# An antibody Fv against a bacterial ferredoxin domain

We start with an antibody Fv, modelled against a bacterial 2Fe-2S ferredoxin-type domain-containing protein.

Starting design: VH: EVKLVESGGGLVKPGGSLKLSCAASGFDIRYQIISWVRQTADKRLEWVASIGFFGGTEYSGSVKGRFTISRDIARNILYLQMSSLRSEDTAMYYCARVKHASLAFDHWGQGTLVTVSS VL: DVVVTQTPLSLPVSLGDQASISCRSSEVLELINGVYYLEWYLQKPGQSPKLLIYKASRRFPGVPDRFSGSGSGTDFTLKISRVEAEDLGVYYCFDESPSTHKFGGGTKLEIK

Target: MAEVTLTLDGKERVITVGSETILEAAIKAGVEAPFSCRSAICSTCMAKLEEGTVKMDMNHVLTDEELADGYIVTCQSHPTSDKVRINYDF

Folding the sequences together gives this model.
């Protein structure tokens, strides 16, 4: 189990993430995390990783530069450190 | 400080072309949805076009096939190439940022006026 | 096509009055993770529009708490509990739904 602190709409919330994705855990915890995808401009489940590490199941959309800048896709992301901090308000 | 500055408006004849620019500062346009929204003389607002994080584009039905939204990431500039202009395209054109998670137009430029007239 | 209708078109008030503005979409707004993506904007004379409310009911930072948004489905409301002179201008709602992306026609809030 990992502790994930997430920023959304100017508020911080702390959730616990097990084997599910960060997005799945956020939705289950009642966080109004974005996940709707409008085809050509979809980026709504993205967040900036500020602390800790994650592994993504698949990455079809982020370039190596974007990953190096700390961007992740939370619908594919699993914590790999005990504490993670992400920011949806990038 | 987030800032958006539109330019390139002017008088153009029907059927003509015009390219608008929006210079952005205080944020990286690569990581936000950036849109064009126009306001006609009767004060009605109309969303025109958007370009998103992955470079995908969407257009209102009224401009699809005639307008092209694009960006220069290195210069942090958004563009709107307008072609086959009509009198109903006459409007103040705003560049507006769509904040990632809120999906709302949280910052607007001052606008640039496009007049399509014989 | 989806039509977004605001009522009234003009709303004369006295300072200190409560004001209420309606936004109605001809189709149900998409509900995404419990959220309607409907916004309210104010445009004061000579200015660009400014965001007041997003996600139907969330005040944008710096917006006074006398502004509140509510609604669901097709019918949304912006309320101003006590109108001040700085609140005068034209109010627009925006339906952010992917199939819509349309503003309402505007409501002018003005002094009686």
């Amino acid at each position: 189990m990992a502790e994930v602190t997430l920023t959304l709409d100017g508020k911080e919330r702390v959730i616990t993430v097990g084997s599910e994705t960060i997005l799945e855990a956020a939705i289950k915890a009642g966080v109004e995390a974005p996940f709707s995808c409008r085809s050509a401009i979809c980026s709504t489940c993205m967040a900036k990783l500020e602390e800790g590490t994650v592994k993504m199941d698949m990455n079809h959309v982020l370039t190596d530069e974007e990953l190096a800048d700390g961007y992740i896709v939370t619908c594919q992301s699993h914590p790999t450190s005990d504490k993670v901090r992400i920011n949806y308000d990038f | 400080e987030v800032k958006l500055v539109e330019s390139g408006g002017g008088l153009v004849k029907p059927g003509g072309s015009l390219k608008l620019s929006c210079a952005a500062s205080g944020f990286d346009i690569r990581y936000q949805i950036i849109s064009w929204v126009r306001q006609t003389a009767d004060k009605r607002l109309e969303w025109v076009a958007s370009i998103g994080f992955f470079g995908g584009t969407e257009y209102s039905g009224s401009v699809k096939g005639r307008f092209t939204i694009s960006r220069d990431i290195a210069r942090n500039i958004l563009y709107l190439q307008m072609s086959s202009l009509r009198s109903e395209d006459t409007a103040m054109y705003y560049c507006a940022r769509v904040k990632h998670a809120s999906l709302a137009f949280d910052h607007w430029g001052q606008g640039t006026l496009v007049t399509v007239s014989s | 096509d989806v039509v977004v209708t605001q009522t009234p078109l003009s709303l004369p008030v006295s300072l200190g009055d409560q004001a209420s503005i309606s936004c109605r979409s001809s189709e149900v707004l998409e509900l995404i993770n419990g959220v309607y993506y409907l916004e309210w904007y104010l445009q004061k004379p000579g200015q660009s529009p400014k965001l007041l409310i997003y996600k139907a009911s969330r005040r944008f930072p710096g917006v006074p708490d006398r502004f509140s948004g509510s609604g669901s489905g097709t019918d949304f409301t912006l309320k101003i509990s006590r109108v001040e002179a700085e609140d005068l201008g034209v109010y627009y709602c925006f339906d952010e739904s992917p199939s819509t992306h349309k503003f309402g026609g505007g409501t002018k809030l003005e002094i009686k």

HC and LC mark the binder's heavy and light chains, numbered sequentially; unprefixed residues are the target's. The HC loops cover M46, Y71 and the terminal F90, reaching the acidic stretch around E66. The LC meets D9 and the loop around E32.

Nothing here is measured in a lab: the structures are computed, and so is every outcome. We compare each variant with the template, our best design so far.

## The HC loops and their charged neighbours

We begin with HC Y31F + HC F54M + HC K99H + LC K55M. In that order, the old residues hydrogen-bond to D69, lie against S43 and V61, bond to the D89 and F90 backbone, and pair with D9. In predicted binding, the advantage goes to the template by a wide margin. The variant has no dependable pose, so contacts cannot say which change matters.

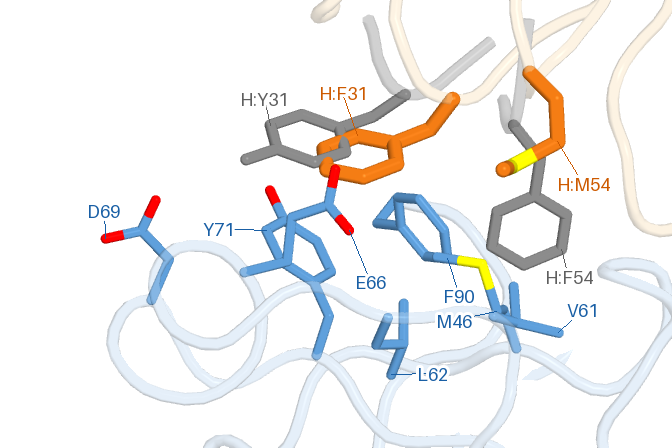
HC Y31F + HC F54M near M46, V61, D69 and Y71, with old side chains gray, new ones orange and target residues blue. These views use one predicted model apiece and draw its polar contacts as dashes; the text goes by what most predictions agree on, which may be fewer bonds.

Next, HC L103F replaces a leucine that grazes R38. With this change, the binder is expected to hold the target about as strongly, and the template stays. The ring reaches P34 and T44, but HC K99 stops packing against D89, perhaps an even trade.

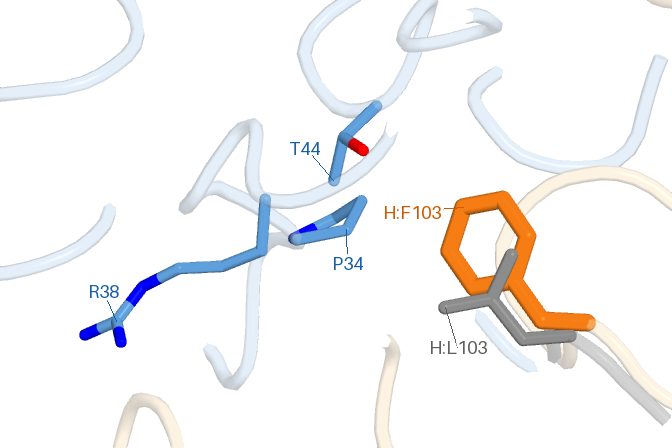
HC L103F beside P34, R38 and T44.

HC R30K + HC S50Y + HC K99W alters the salt-bridge partner of E65, a serine without steady contact, and the lysine holding the target's tail. Predicted affinity is lower than the template's, and no reliable pose emerges. Both variants replacing HC K99 share that fate, which hints that its backbone bonding matters, though neither isolates it.

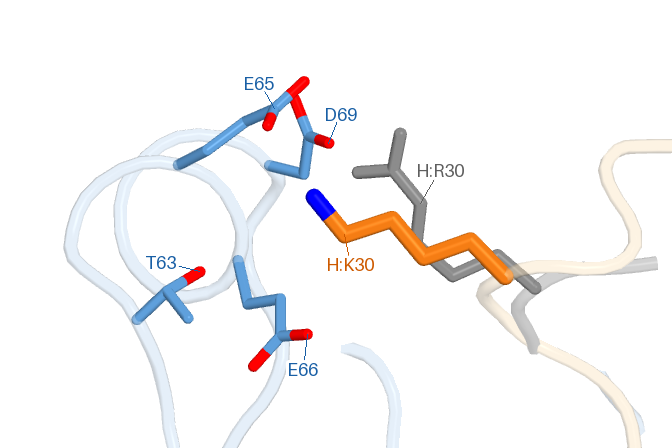
HC R30K near T63, E65, E66 and D69.

Now take HC Q32Y + HC G56N + LC R58K. The glutamine bonds to the F90 backbone, the glycine brushes A40, and the arginine bridges to D9 and E32. After these changes, the model shows a gain in affinity, and this becomes our template. HC Y32 rests against F90, HC N56 has no steady partner, and LC K58 keeps the E32 bridge. Aromatic packing may help, but we cannot divide the credit.

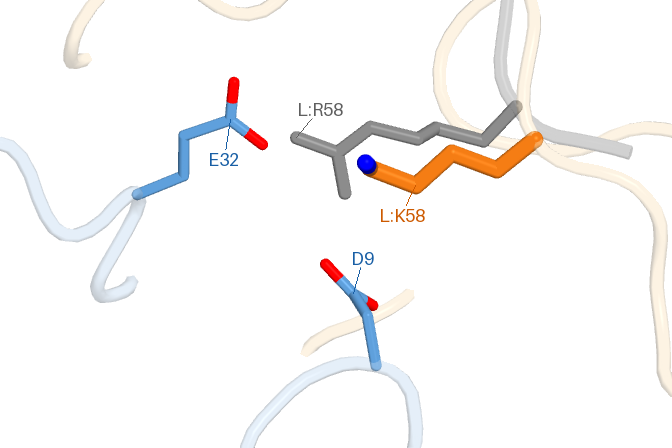
LC R58K with D9 and E32.

HC R30M + LC G34A replaces an arginine that pairs with E65 and leans on E66, and a glycine skimming E32. Swap these in and we get a weaker predicted binder. HC M30 still touches E66 but cannot form a salt bridge, while LC A34 makes no lasting contact. Losing positive charge beside the acidic stretch is the likely cost.

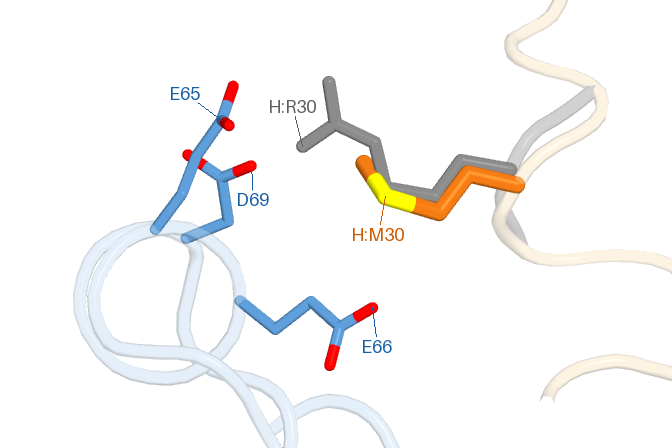
HC R30M facing E65, E66 and D69.

## The M46 patch and the E32 loop

Consider HC Y31M + HC F53V + HC L103F + LC G34N. The tyrosine touches E66 and Y71 and bonds to D69; the phenylalanine covers S43, M46, L62 and E66. The leucine has no steady contact, and the glycine grazes E32. Together, the changes help predicted binding, and all enter the template. HC M31 adds contact with M46, HC V53 keeps S43 and M46, HC F103 meets P34 and T44, and HC R30 gains a bridge to E66. Flexible methionine beside compact valine may fit better than two rings.

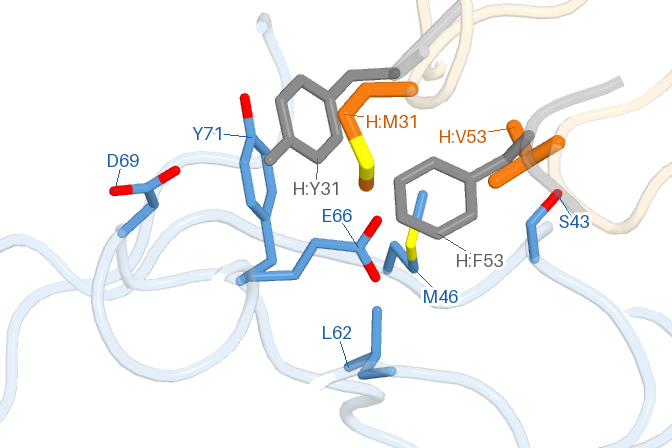
HC Y31M + HC F53V around S43, M46, E66 and Y71.

HC F54H + LC N33L + LC N34G involves both chains. HC F54 lies against I41, C42, S43 and V61. LC N33 hydrogen-bonds to the V31 and A33 backbone, while LC N34 just reaches E32. The computed binding comparison heavily favors the template, and the variant cannot be placed with confidence. Leucine's side chain cannot make those hydrogen bonds, which is one possible cause.

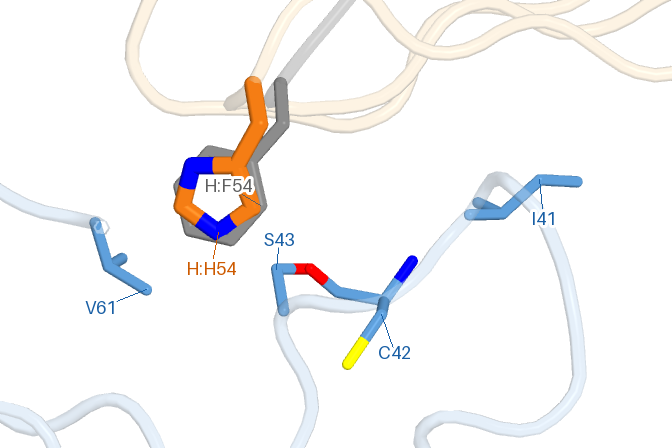
HC F54H among I41, C42, S43 and V61.

With HC F103R + LC N33K + LC Y54I, we replace the ring on P34 and T44, that same backbone-binding asparagine, and a framework tyrosine bonded to D9. Modelled affinity is far below the template's, again without a trustworthy pose. The repeated loss of LC N33 suggests its short amide matters, although either other change could contribute.

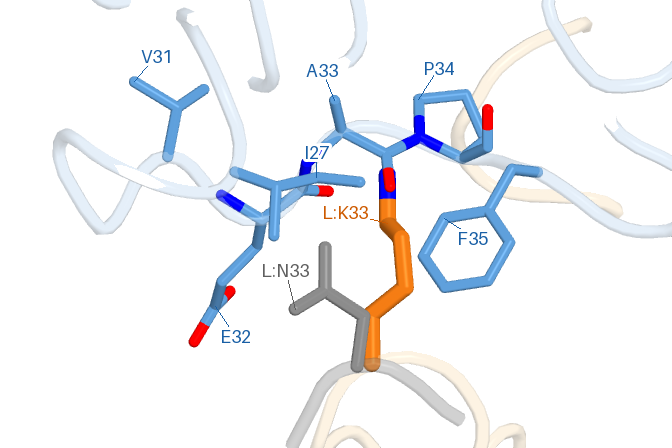
LC N33K, laid onto the earlier design's pose, near V31, E32, A33 and F35.

## The rim and the central contacts

HC D28N changes an aspartate that has no steady contact with the target. Afterward, the binder shows a predicted gain in affinity, so we carry it forward. The asparagine has no steady partner either, and contacts do not explain the result. Removing negative charge might ease longer-range repulsion from this acidic target.

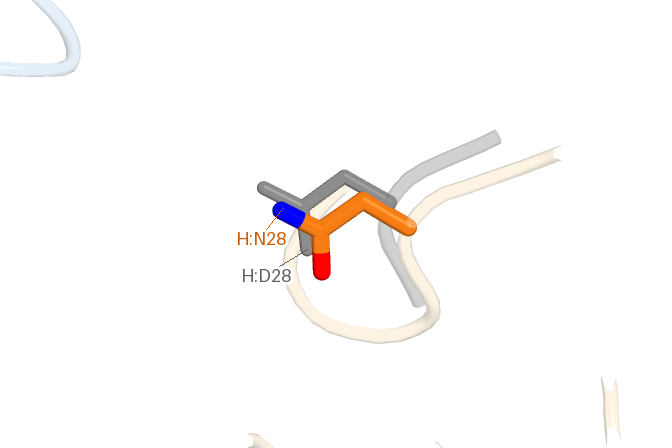
HC D28N, with no target residue close enough to draw.

Next comes HC R30L + HC V53T + HC F54A + LC Y54F. Here the arginine holds E66 and the V61 backbone, the valine touches S43 and M46, the phenylalanine covers the I41 loop, and the tyrosine bonds to D9. Make these swaps and the binder ends up weaker in the model. The three HC positions lose most of their contact. LC F54 still lies against D9 but lacks the hydrogen bond, and LC K58 gains a bridge there. The lost arginine and hydroxyl interactions are plausible causes, neither isolated.

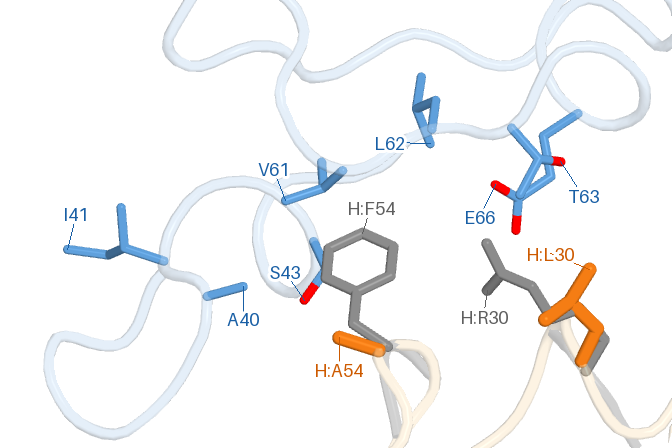
HC F54A + HC R30L near I41, S43, V61 and E66.

HC F54N + HC H100I + LC Y54T revisits those two rings and adds the histidine, which nestles against T44, M46 and F90 and bonds to the M46 backbone. This combination hurts predicted binding badly. HC N54 finds hydrogen bonds to S39 and the I41 backbone, but HC I100 retains only T44, and LC T54 lets go of D9. These short, branched replacements probably cannot reproduce the reach and bonding of histidine and tyrosine.

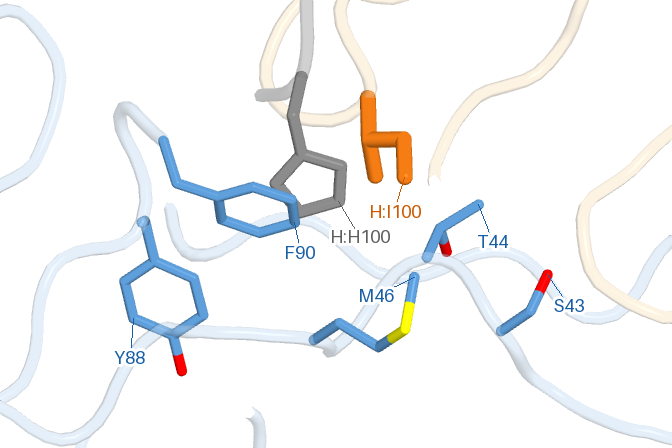
HC H100I with T44, M46, Y88 and F90.

## Around S43, E66 and D9

HC M31Y + HC V53F restores the original rings where methionine touches M46, E66 and Y71, and valine touches S43 and M46. For predicted binding, the advantage lies with the template. The D69 bond and L62 contact return, but HC Y31 misses M46, and HC R30 loses its bond to the V61 backbone. The bulkier pair may keep this region from settling against the target.

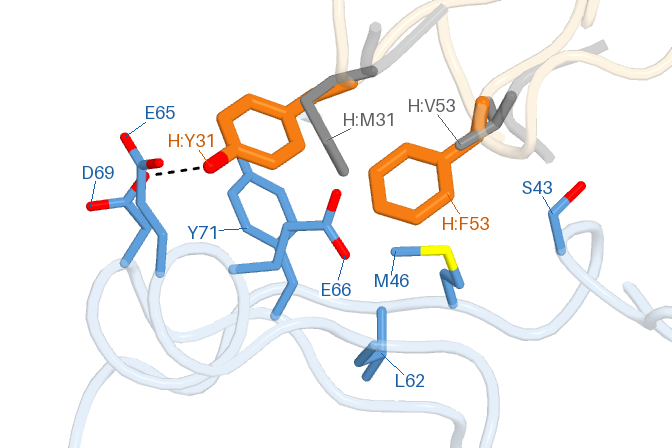
HC M31Y + HC V53F beside M46, L62, E66 and D69.

HC M31Y + HC V53F + LC L29I + LC K58R repeats that pair, also replacing a leucine without steady contact and a lysine resting on D9. If we make these changes, the binder is expected to bind less strongly than the template. LC R58 bridges to D9 and E32, LC I29 finds no partner, and HC R30 again loses V61. The added salt bridges apparently do not make up for the rings.

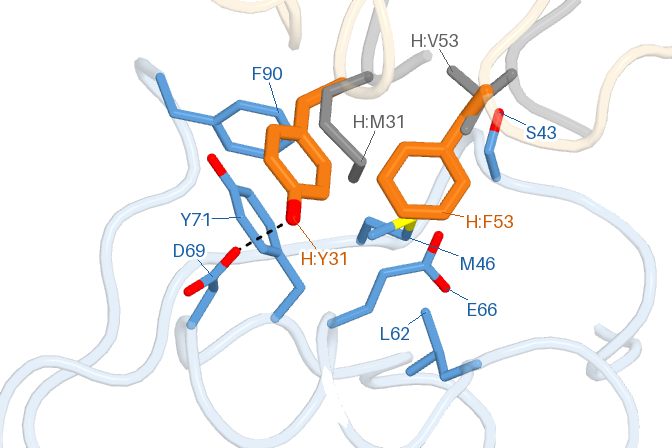
HC M31Y + HC V53F with S43, M46, Y71 and F90.

In HC F54A + LC E96H, we trim the ring lying on I41, C42, S43 and V61, and replace a glutamate that now has no steady contact. Predicted affinity is higher, and this becomes the template. HC A54 only brushes I41, and LC H96 has no regular partner, so contacts offer no explanation. Shedding another negative charge may help. The ring looks dispensable here, which cautions against blaming its removal for earlier losses.

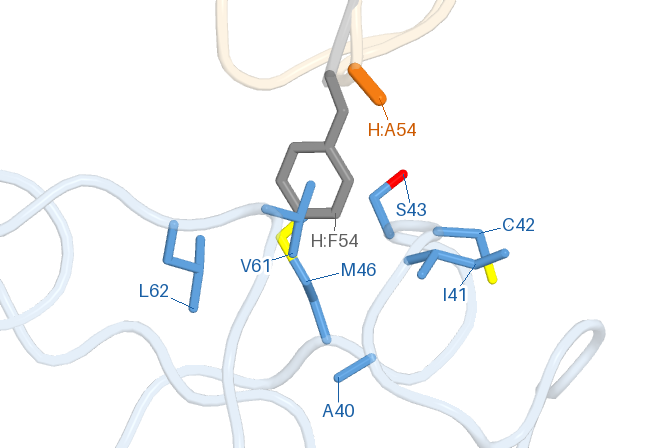
HC F54A near I41, C42, S43 and V61.

HC M31S shortens the side chain that spans M46, E66 and Y71. After this change, we see a computed loss in affinity relative to the template. Serine hydrogen-bonds to E66 but gives up the packing, suggesting that nonpolar reach is worth more here than that bond.

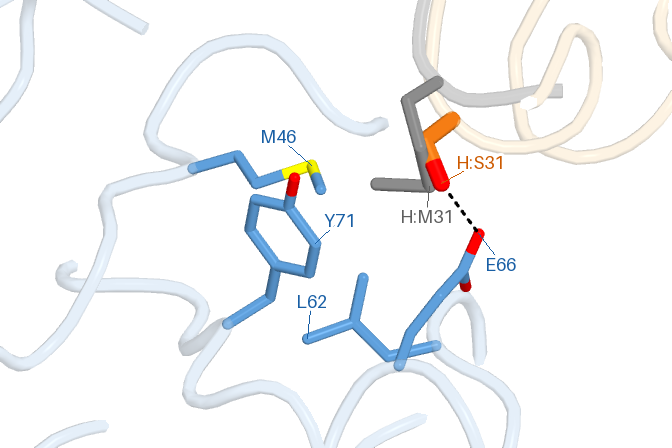
HC M31S among M46, L62, E66 and Y71.

HC R30F + LC Y54E + LC K58R replaces the arginine holding V61 and E66, the tyrosine bonded to D9, and the lysine now paired with E32. Swap these in and the prediction is a much weaker binder. HC F30 keeps only packing with E66, LC E54 leaves D9, and LC R58 bridges to D9 instead of E32. Some contacts with Y88 and F90 also disappear. Removing a positive charge and adding a negative one, both beside target acids, probably works against the design.

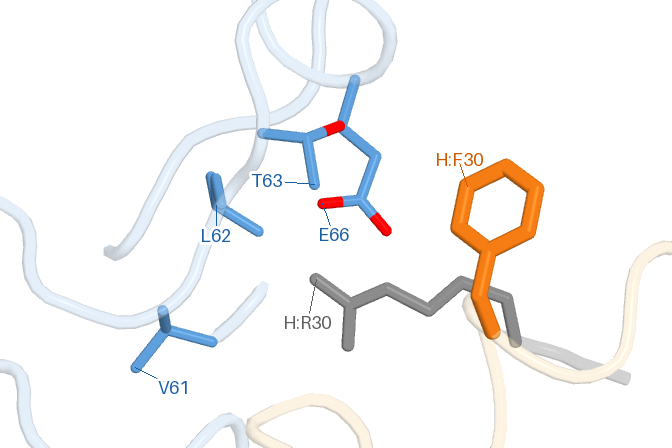
HC R30F beside V61, L62, T63 and E66.

## What this target wants

The best design is the template reached with HC F54A + LC E96H, and it is predicted to bind far better than the start. Altogether, its HC carries D28N + Y31M + Q32Y + F53V + F54A + G56N + L103F, and its LC carries G34N + R58K + E96H.

Final design: VH: EVKLVESGGGLVKPGGSLKLSCAASGFNIRMYIISWVRQTADKRLEWVASIGVAGNTEYSGSVKGRFTISRDIARNILYLQMSSLRSEDTAMYYCARVKHASFAFDHWGQGTLVTVSS VL: DVVVTQTPLSLPVSLGDQASISCRSSEVLELINNVYYLEWYLQKPGQSPKLLIYKASKRFPGVPDRFSGSGSGTDFTLKISRVEAEDLGVYYCFDHSPSTHKFGGGTKLEIK

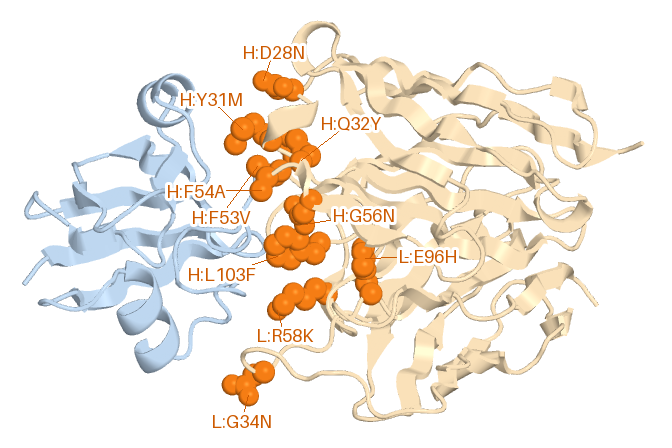
The final complex, with the target pale blue, the binder pale orange, and side chains that differ from the start as orange spheres.

Around M46, the predictions favor flexible, nonpolar HC M31 beside small HC V53. Aromatic HC Y32 and HC F103 cover F90 and P34, though neither is shown to help alone. The favored designs also keep side chains that hydrogen-bond to target backbone: HC K99, HC H100 and LC N33. At the acids, they offer positive HC R30 to E66, and the LC Y54 hydroxyl with basic LC K55 and LC K58 to the D9 and E32 patch. Support for these polar positions comes from combined changes, so it is less direct.

The predictions argue against paired rings at HC 31 and HC 53, serine at HC 31, and giving up those backbone bonds. They also lean against spare negative charge, even at positions that make no steady contact with the target.